# Variants of a minibinder against a Chlorobiaceae cyclase/dehydrase

The starting design was a 69-residue minibinder that laid two helices against a largely hydrophobic patch on a cyclase/dehydrase from Chlorobiaceae. All structures and outcomes here were computed, and none was measured in an experiment.

Target sequence: MTPHSGQTPDSLCTRLLKGEITVDLTWLENDTTGVSSAVFIKASAASVWETISDYNNLSKTLPKVVSSRVIQRHDNDVTIEQTGRTGILIFERTVSFVLRAREEKPASIEFHQIEGDFSTYEGHWIIEPLEQYDGCVLHYQATIKPAFFAPAILVSFVQRQDLPGVMGAHKHQAETLEQSRKQRS

Starting design: SEERERLRQGFLKAIYEIRDKYRSVSPGDVEGAERLRALLLISLAMFRLYARNEEEFQEAREQVREALQ

Predicted structure:
């Protein structure tokens, strides 16, 4: 088994092709949480790109996004204002933030918070084509620390709880878009 | 398992960290106190899932109860 260019090892690829959504968490210094997630999407990179970069419609696509809108765009630099809900059981909290995103269509979106409810919130989305399987792996990575007090174990639990829904929603939307495109041609 | 023990220790640590912050919250910071109280109750609920036995859980619950008095 040969390591891929550091993105999707063969054993991970097998799990993803079976439909697994992976979530991997690390605790970093100063109660900062690192998170990685991946999902296989049976759609072209173009279709996946259109879903993850459709910032103004994320409240319709993603669970727990209350609002999301582009407030400024200069070519591949996008500023996005977003409000979401996060929490455990009946203890939900609204968070708001402004992200700066750098697009590299159709391959990646790098982002970081420029203001909002986090002390640290930055990461990326990567679309990795798997042409032999007629699809892509969508990768998410982020580093997260709320500005309000929250032990890292609780932040990690919220991410493990919520990420499968986020990744699954992007998968569903992109695959739906892909089927719509194929039926029109 | 190793992951279960790590989670148990993590939630127990969170309980004591939150308790200590709650005890030092400013009297006028009602919103901060409410948030810490919620975090404490959440952490205790999660700890119940990973506690070694009922006695360990009840000890943690008693610490939470005393802090919230």
């Amino acid at each position: 088994m040969t390591p891929h260019s550091g993105q999707t090892p063969d054993s991970l690829c097998t799990r993803l092709l079976k439909g697994e959504i992976t979530v991997d968490l690390t605790w970093l210094e100063n109660d900062t949480t690192g998170v990685s997630s991946a999902v296989f999407i049976k759609a072209s990179a173009a279709s996946v790109w259109e879903t993850i970069s459709d910032y103004n419609n994320l409240s319709k696509t993603l669970p727990k996004v209350v609002s999301s809108r582009v407030i400024q765009r200069h070519d591949n630099d996008v500023t996005i204002e977003q409000t979401g809900r996060t929490g455990i059981l009946i203890f939900e909290r609204t968070v708001s933030f402004v992200l700066r995103a750098r697009e590299e269509k159709p391959a990646s979106i790098e982002f970081h918070q420029i203001e909002g409810d986090f002390s640290t919130y930055e990461g990326h989305w990567i679309i990795e084509p798997l042409e032999q399987y007629d699809g892509c792996v969508l990768h998410y990575q982020a580093t997260i620390k709320p500005a309000f007090f929250a032990p890292a174990i609780l932040v990690s639990f919220v991410q493990r709880q919520d990420l499968p829904g986020v990744m699954g929603a992007h998968k569903h939307q992109a695959e739906t878009l892909e089927q719509s495109r194929k039926q029109r041609s | 398992s190793e992951e279960r023990e790590r989670l148990r220790q993590g939630f127990l640590k969170a309980i004591y960290e939150i308790r200590d912050k709650y005890r030092s919250v400013s009297p006028g910071d009602v919103e901060g106190a409410e948030r810490l109280r919620a975090l404490l109750l959440i952490s205790l609920a999660m700890f119940r899932l990973y506690a070694r036995n009922e006695e360990e859980f009840q000890e943690a619950r008693e610490q939470v109860r005393e802090a919230l008095q």

On the binder's first helix, Phe11 lay against the target's helical residues Ile153, Leu154 and Phe157, while Ala14, Ile18 and Lys21 lined the target loop carrying Phe149 and Pro151. On the second helix, Leu36 and Leu39 also met Phe149, Ile42 touched the target's Ile88 and Phe91, and Met46 reached Phe157.

## Arg6 to Phe and Ile18 to Phe

This variant put phenylalanine in place of the binder's Arg6, which rested on target Trp27, and Ile18, which touched target Phe149 and Pro151. The result was a predicted loss against the starting design. No reliable bound arrangement emerged. A ring at position 18 may have crowded the loop, but neither mutation was tested alone.

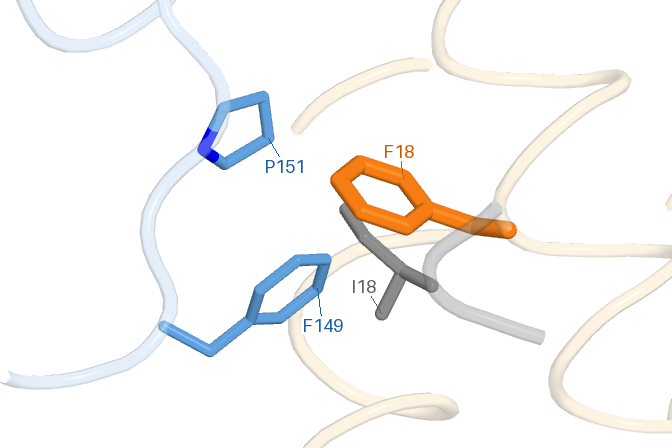
Ile18 to Phe beside target Phe149 and Pro151, with the old side chain in gray, the new one in orange and target residues in blue. Here and below, any dashes link polar atoms that lie close in one sampled model; a bond that most other predictions lack is treated as absent in the text.

## Arg6 to Val

Binder Arg6, which lay against Trp27 on a target strand, was shortened to valine. Predicted binding was essentially unchanged, and the starting design remained the current lead. Valine only grazed Trp27, suggesting that the arginine's contact had contributed little.

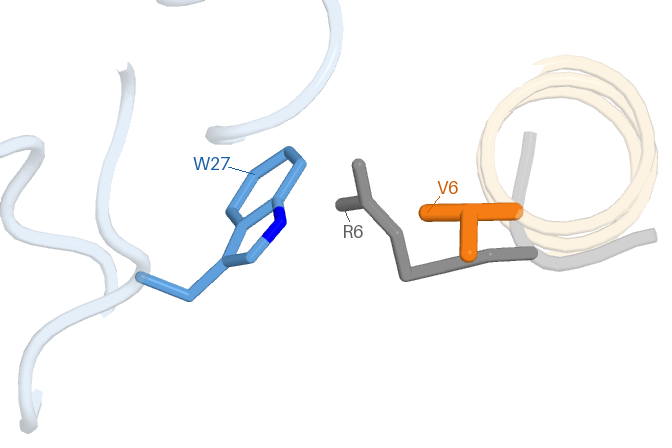
Arg6 to Val beside target Trp27.

## Leu39 to Met

On the binder's second helix, Leu39, which touched target Phe149, became methionine. This was predicted to strengthen binding, and the variant became the current lead. Met39 kept Phe149 and also reached target Leu154. Its longer, unbranched side chain probably spanned the gap between the target's loop and helix more easily.

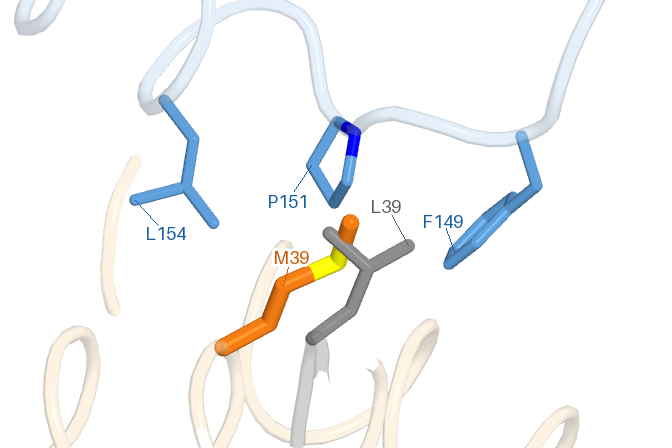
Leu39 to Met among target Phe149, Pro151 and Leu154.

## Glu34 to Asp

Binder Glu34, on the second helix, had no consistent partner on the target and was replaced by aspartate. A predicted loss followed. Asp34, with the same charge on a shorter chain, just brushed target Phe91. That contact did not explain the result, though aspartate's lower preference for helices may have mattered.

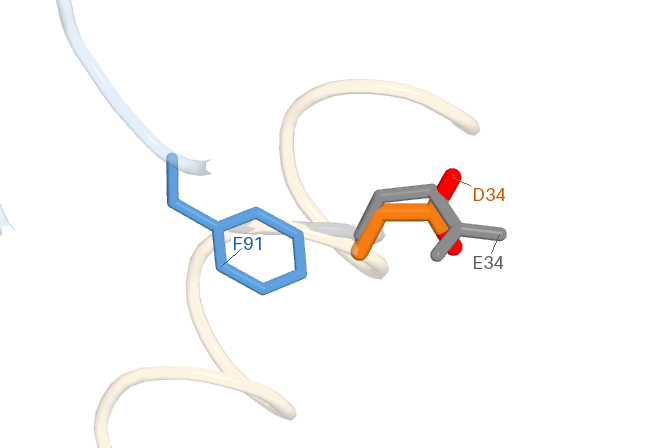
Glu34 to Asp near target Phe91.

## Leu7 to Ala and Met39 to Glu

Alanine replaced the binder's Leu7, a first-helix neighbor of target Trp27, while glutamate replaced Met39, which contacted target Phe149 and Leu154. The pair was predicted to weaken binding greatly, and the binder could not be placed with confidence. Burying a charge among hydrophobic side chains was a likely cost, although trimming Leu7 could have added to it.

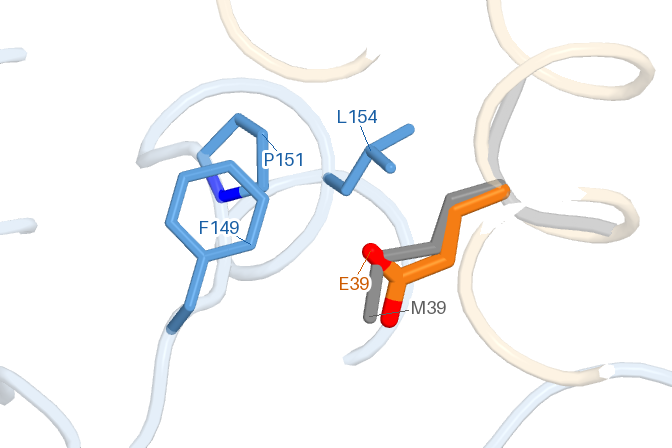
Met39 to Glu, laid onto the earlier design's pose, with target Phe149, Pro151 and Leu154.

## Glu34 to Trp

The binder's Glu34, still without a stable target contact, was next changed to tryptophan. This came out as a predicted loss, even though the new ring settled against target Phe91. With both a smaller acid and a large aromatic faring worse, glutamate may have been useful as an exposed, helix-friendly residue.

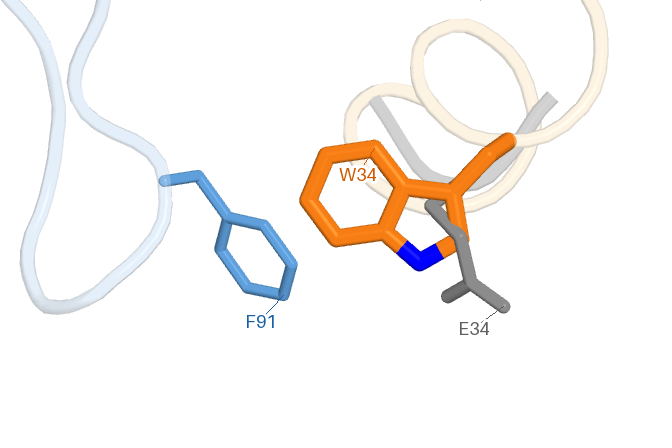
Glu34 to Trp beside target Phe91.

## Phe11 to Ala and Ala14 to Leu

On the binder's first helix, Phe11, which in the current lead touched target Ile153, became alanine, and Ala14, against target Pro151, became leucine. The predicted loss was large, with no dependable pose to inspect. Removing the ring may have left a hollow, and leucine may have been too bulky beside the proline. The two effects could not be separated.

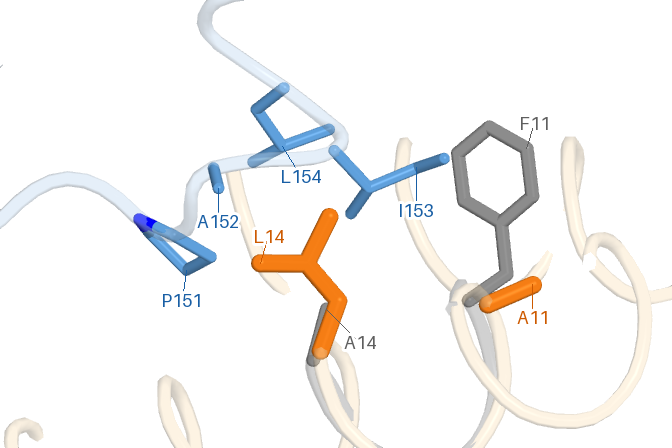
Phe11 to Ala and Ala14 to Leu, overlaid on the earlier design's pose, with target Pro151, Ala152, Ile153 and Leu154.

## Arg35 to Gln and Met39 to Glu

Binder Arg35, on the second helix near the like-charged target Arg93, became glutamine, and Met39, against target Phe149 and Leu154, became glutamate. Binding was predicted to weaken sharply, and the binder's position was left uncertain. Any relief of repulsion was apparently outweighed. Both variants carrying Glu39 fared badly, which pointed to the charge without isolating it.

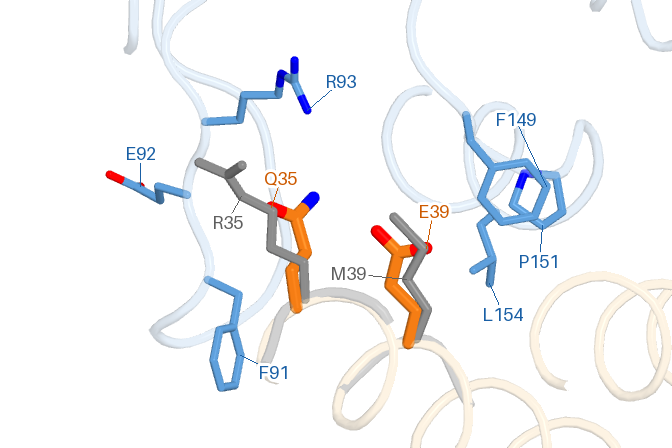
Arg35 to Gln and Met39 to Glu, set on the earlier design's pose, with target residues including Phe91, Arg93, Phe149 and Leu154.

## Glu17 to Phe and Ile42 to Pro

Phenylalanine replaced the binder's first-helix Glu17, near the similarly acidic target Asp31, and proline replaced Ile42, which touched target Ile88. Together they gave a large predicted loss and no convincing complex. Proline lacks the backbone hydrogen a helix needs and may have distorted the second helix, but its share of the loss was unknown.

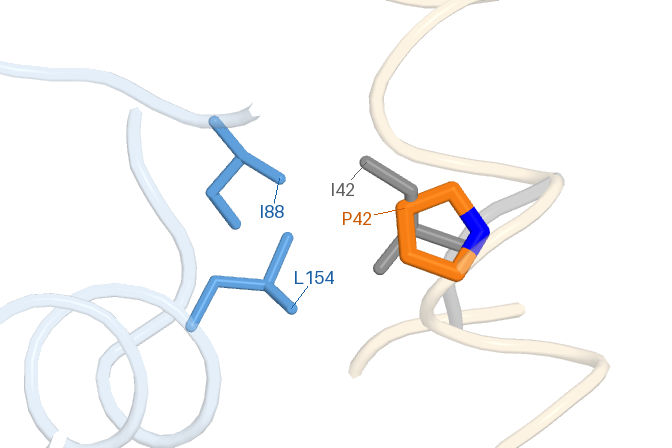
Ile42 to Pro, laid onto the earlier design's pose, with target Ile88 and Leu154.

## Ala14 to Trp

Binder Ala14, whose methyl group sat against target Pro151, was enlarged to tryptophan. This single mutation was predicted to weaken binding severely. No trustworthy pose remained, most likely because the helix passed too close to the target loop to admit a large side chain. That reading also fitted the earlier variant containing Leu14.

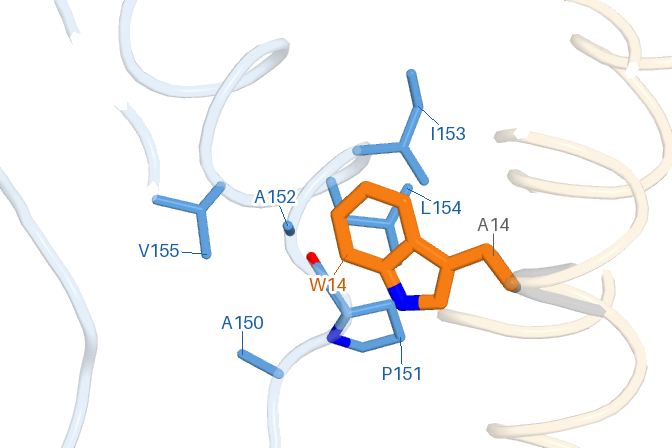
Ala14 to Trp, overlaid on the earlier design's pose, with target residues Ala150 through Val155.

## Glu17 to Phe

The binder's Glu17, close to target Asp31, was now changed to phenylalanine alone. The outcome was a large predicted loss, with no well-defined placement. The contacts offered no explanation, since removing a like charge might have been expected to help. The result did show that the earlier paired loss could not simply be assigned to Pro42.

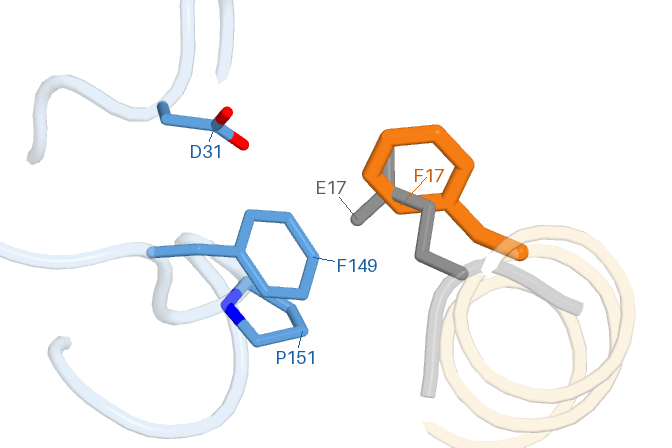
Glu17 to Phe with target Asp31, Phe149 and Pro151.

## Phe11 to Trp

Tryptophan replaced binder Phe11, which touched target Ile153. This brought a predicted gain, and the variant, carrying Trp11 and Met39, became the current lead. The larger ring kept Ile153 and extended over target Leu154 and Phe157, contacts that Phe11 had made in the starting design but not alongside Met39. Broader coverage of this hydrophobic helix probably accounted for the gain.

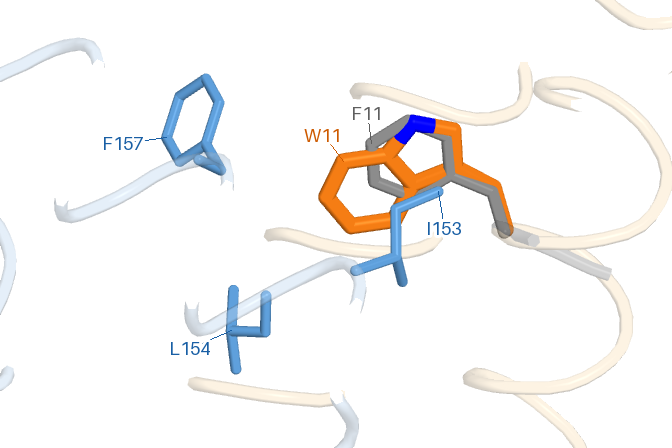
Phe11 to Trp against target Ile153, Leu154 and Phe157.

## Arg6 to Lys and Met39 to Leu

Binder Arg6, on target Trp27, became lysine, and Met39, now touching target Phe149, Ala150 and Leu154, returned to leucine. Predicted binding fell steeply, and no secure pose was found. Earlier single mutations made the loss of methionine's reach the likelier cause. The size of the drop was unexplained, however, because the starting design had accommodated Leu39.

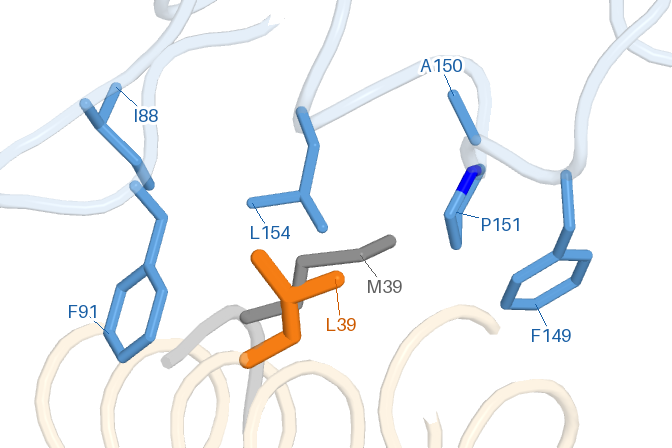
Met39 to Leu among target residues including Phe91, Phe149, Ala150 and Leu154.

## Trp11 to Phe and Lys21 to Arg

The binder's Trp11, spread across target Ile153, Leu154 and Phe157, reverted to phenylalanine, while Lys21, on target Phe149, became arginine. The combination was predicted to weaken binding. Arg21 still met Phe149, but Phe11 retained only Ile153. The smaller ring was therefore the more plausible cause, though arginine was never tested separately.

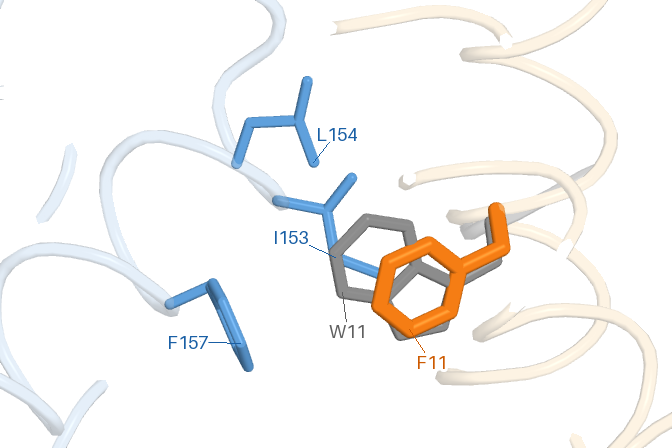
Trp11 to Phe against target Ile153, Leu154 and Phe157.

## Gly32 to Glu and Ile42 to Phe

On the binder's second helix, Gly32, which had no lasting target contact, became glutamate, and Ile42, against target Ile88, became phenylalanine. The variant gave a predicted gain and took over as the current lead. Glu32 formed a salt bridge with target Arg93, and Phe42 contacted target Ile88, Phe91, Leu154 and Phe157. Elsewhere, binder Glu17 picked up target Phe149, and binder Ala38 met target Ile90. The charge pair, the fuller hydrophobic packing or both could have been responsible.

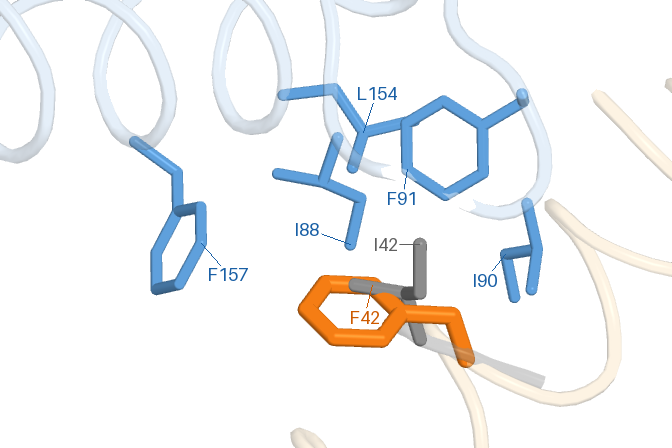
Ile42 to Phe among target Ile88, Ile90, Phe91, Leu154 and Phe157.

## The design with Trp11, Glu32, Met39 and Phe42

That last variant ranked best overall, with a confidently modelled interface and a large predicted gain over the start. It carried Phe11 to Trp, Gly32 to Glu, Leu39 to Met and Ile42 to Phe.

Final design: SEERERLRQGWLKAIYEIRDKYRSVSPGDVEEAERLRAMLLFSLAMFRLYARNEEEFQEAREQVREALQ

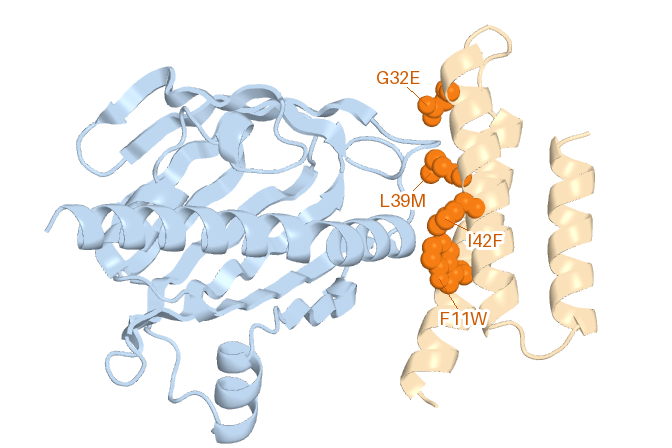
The whole final complex, with the target in pale blue, the binder in pale orange and the side chains that differ from the start as orange spheres.

The predictions favored a binder whose hydrophobic side chains converged on target Leu154. Tryptophan at binder position 11 covered the target helix, and methionine at 39 linked that helix to the Phe149 loop. Phenylalanine at 42 linked it to the loop carrying Ile88 and Phe91, and glutamate at 32 paired with target Arg93, although these two were supported only as a pair. Binder Ile18, Lys21 and Leu36 surrounded target Phe149, and a small residue at binder position 14 appeared to suit the close approach to target Pro151.

The predictions also favored keeping glutamate at binder positions 17 and 34, for reasons the contacts did not reveal, while position 6 tolerated valine. They argued against bulk at 14, phenylalanine at 17, and aspartate or tryptophan at 34. On the weaker evidence of paired mutations, they also discouraged alanine at 11, phenylalanine at 18, a negative charge at 39 and proline at 42.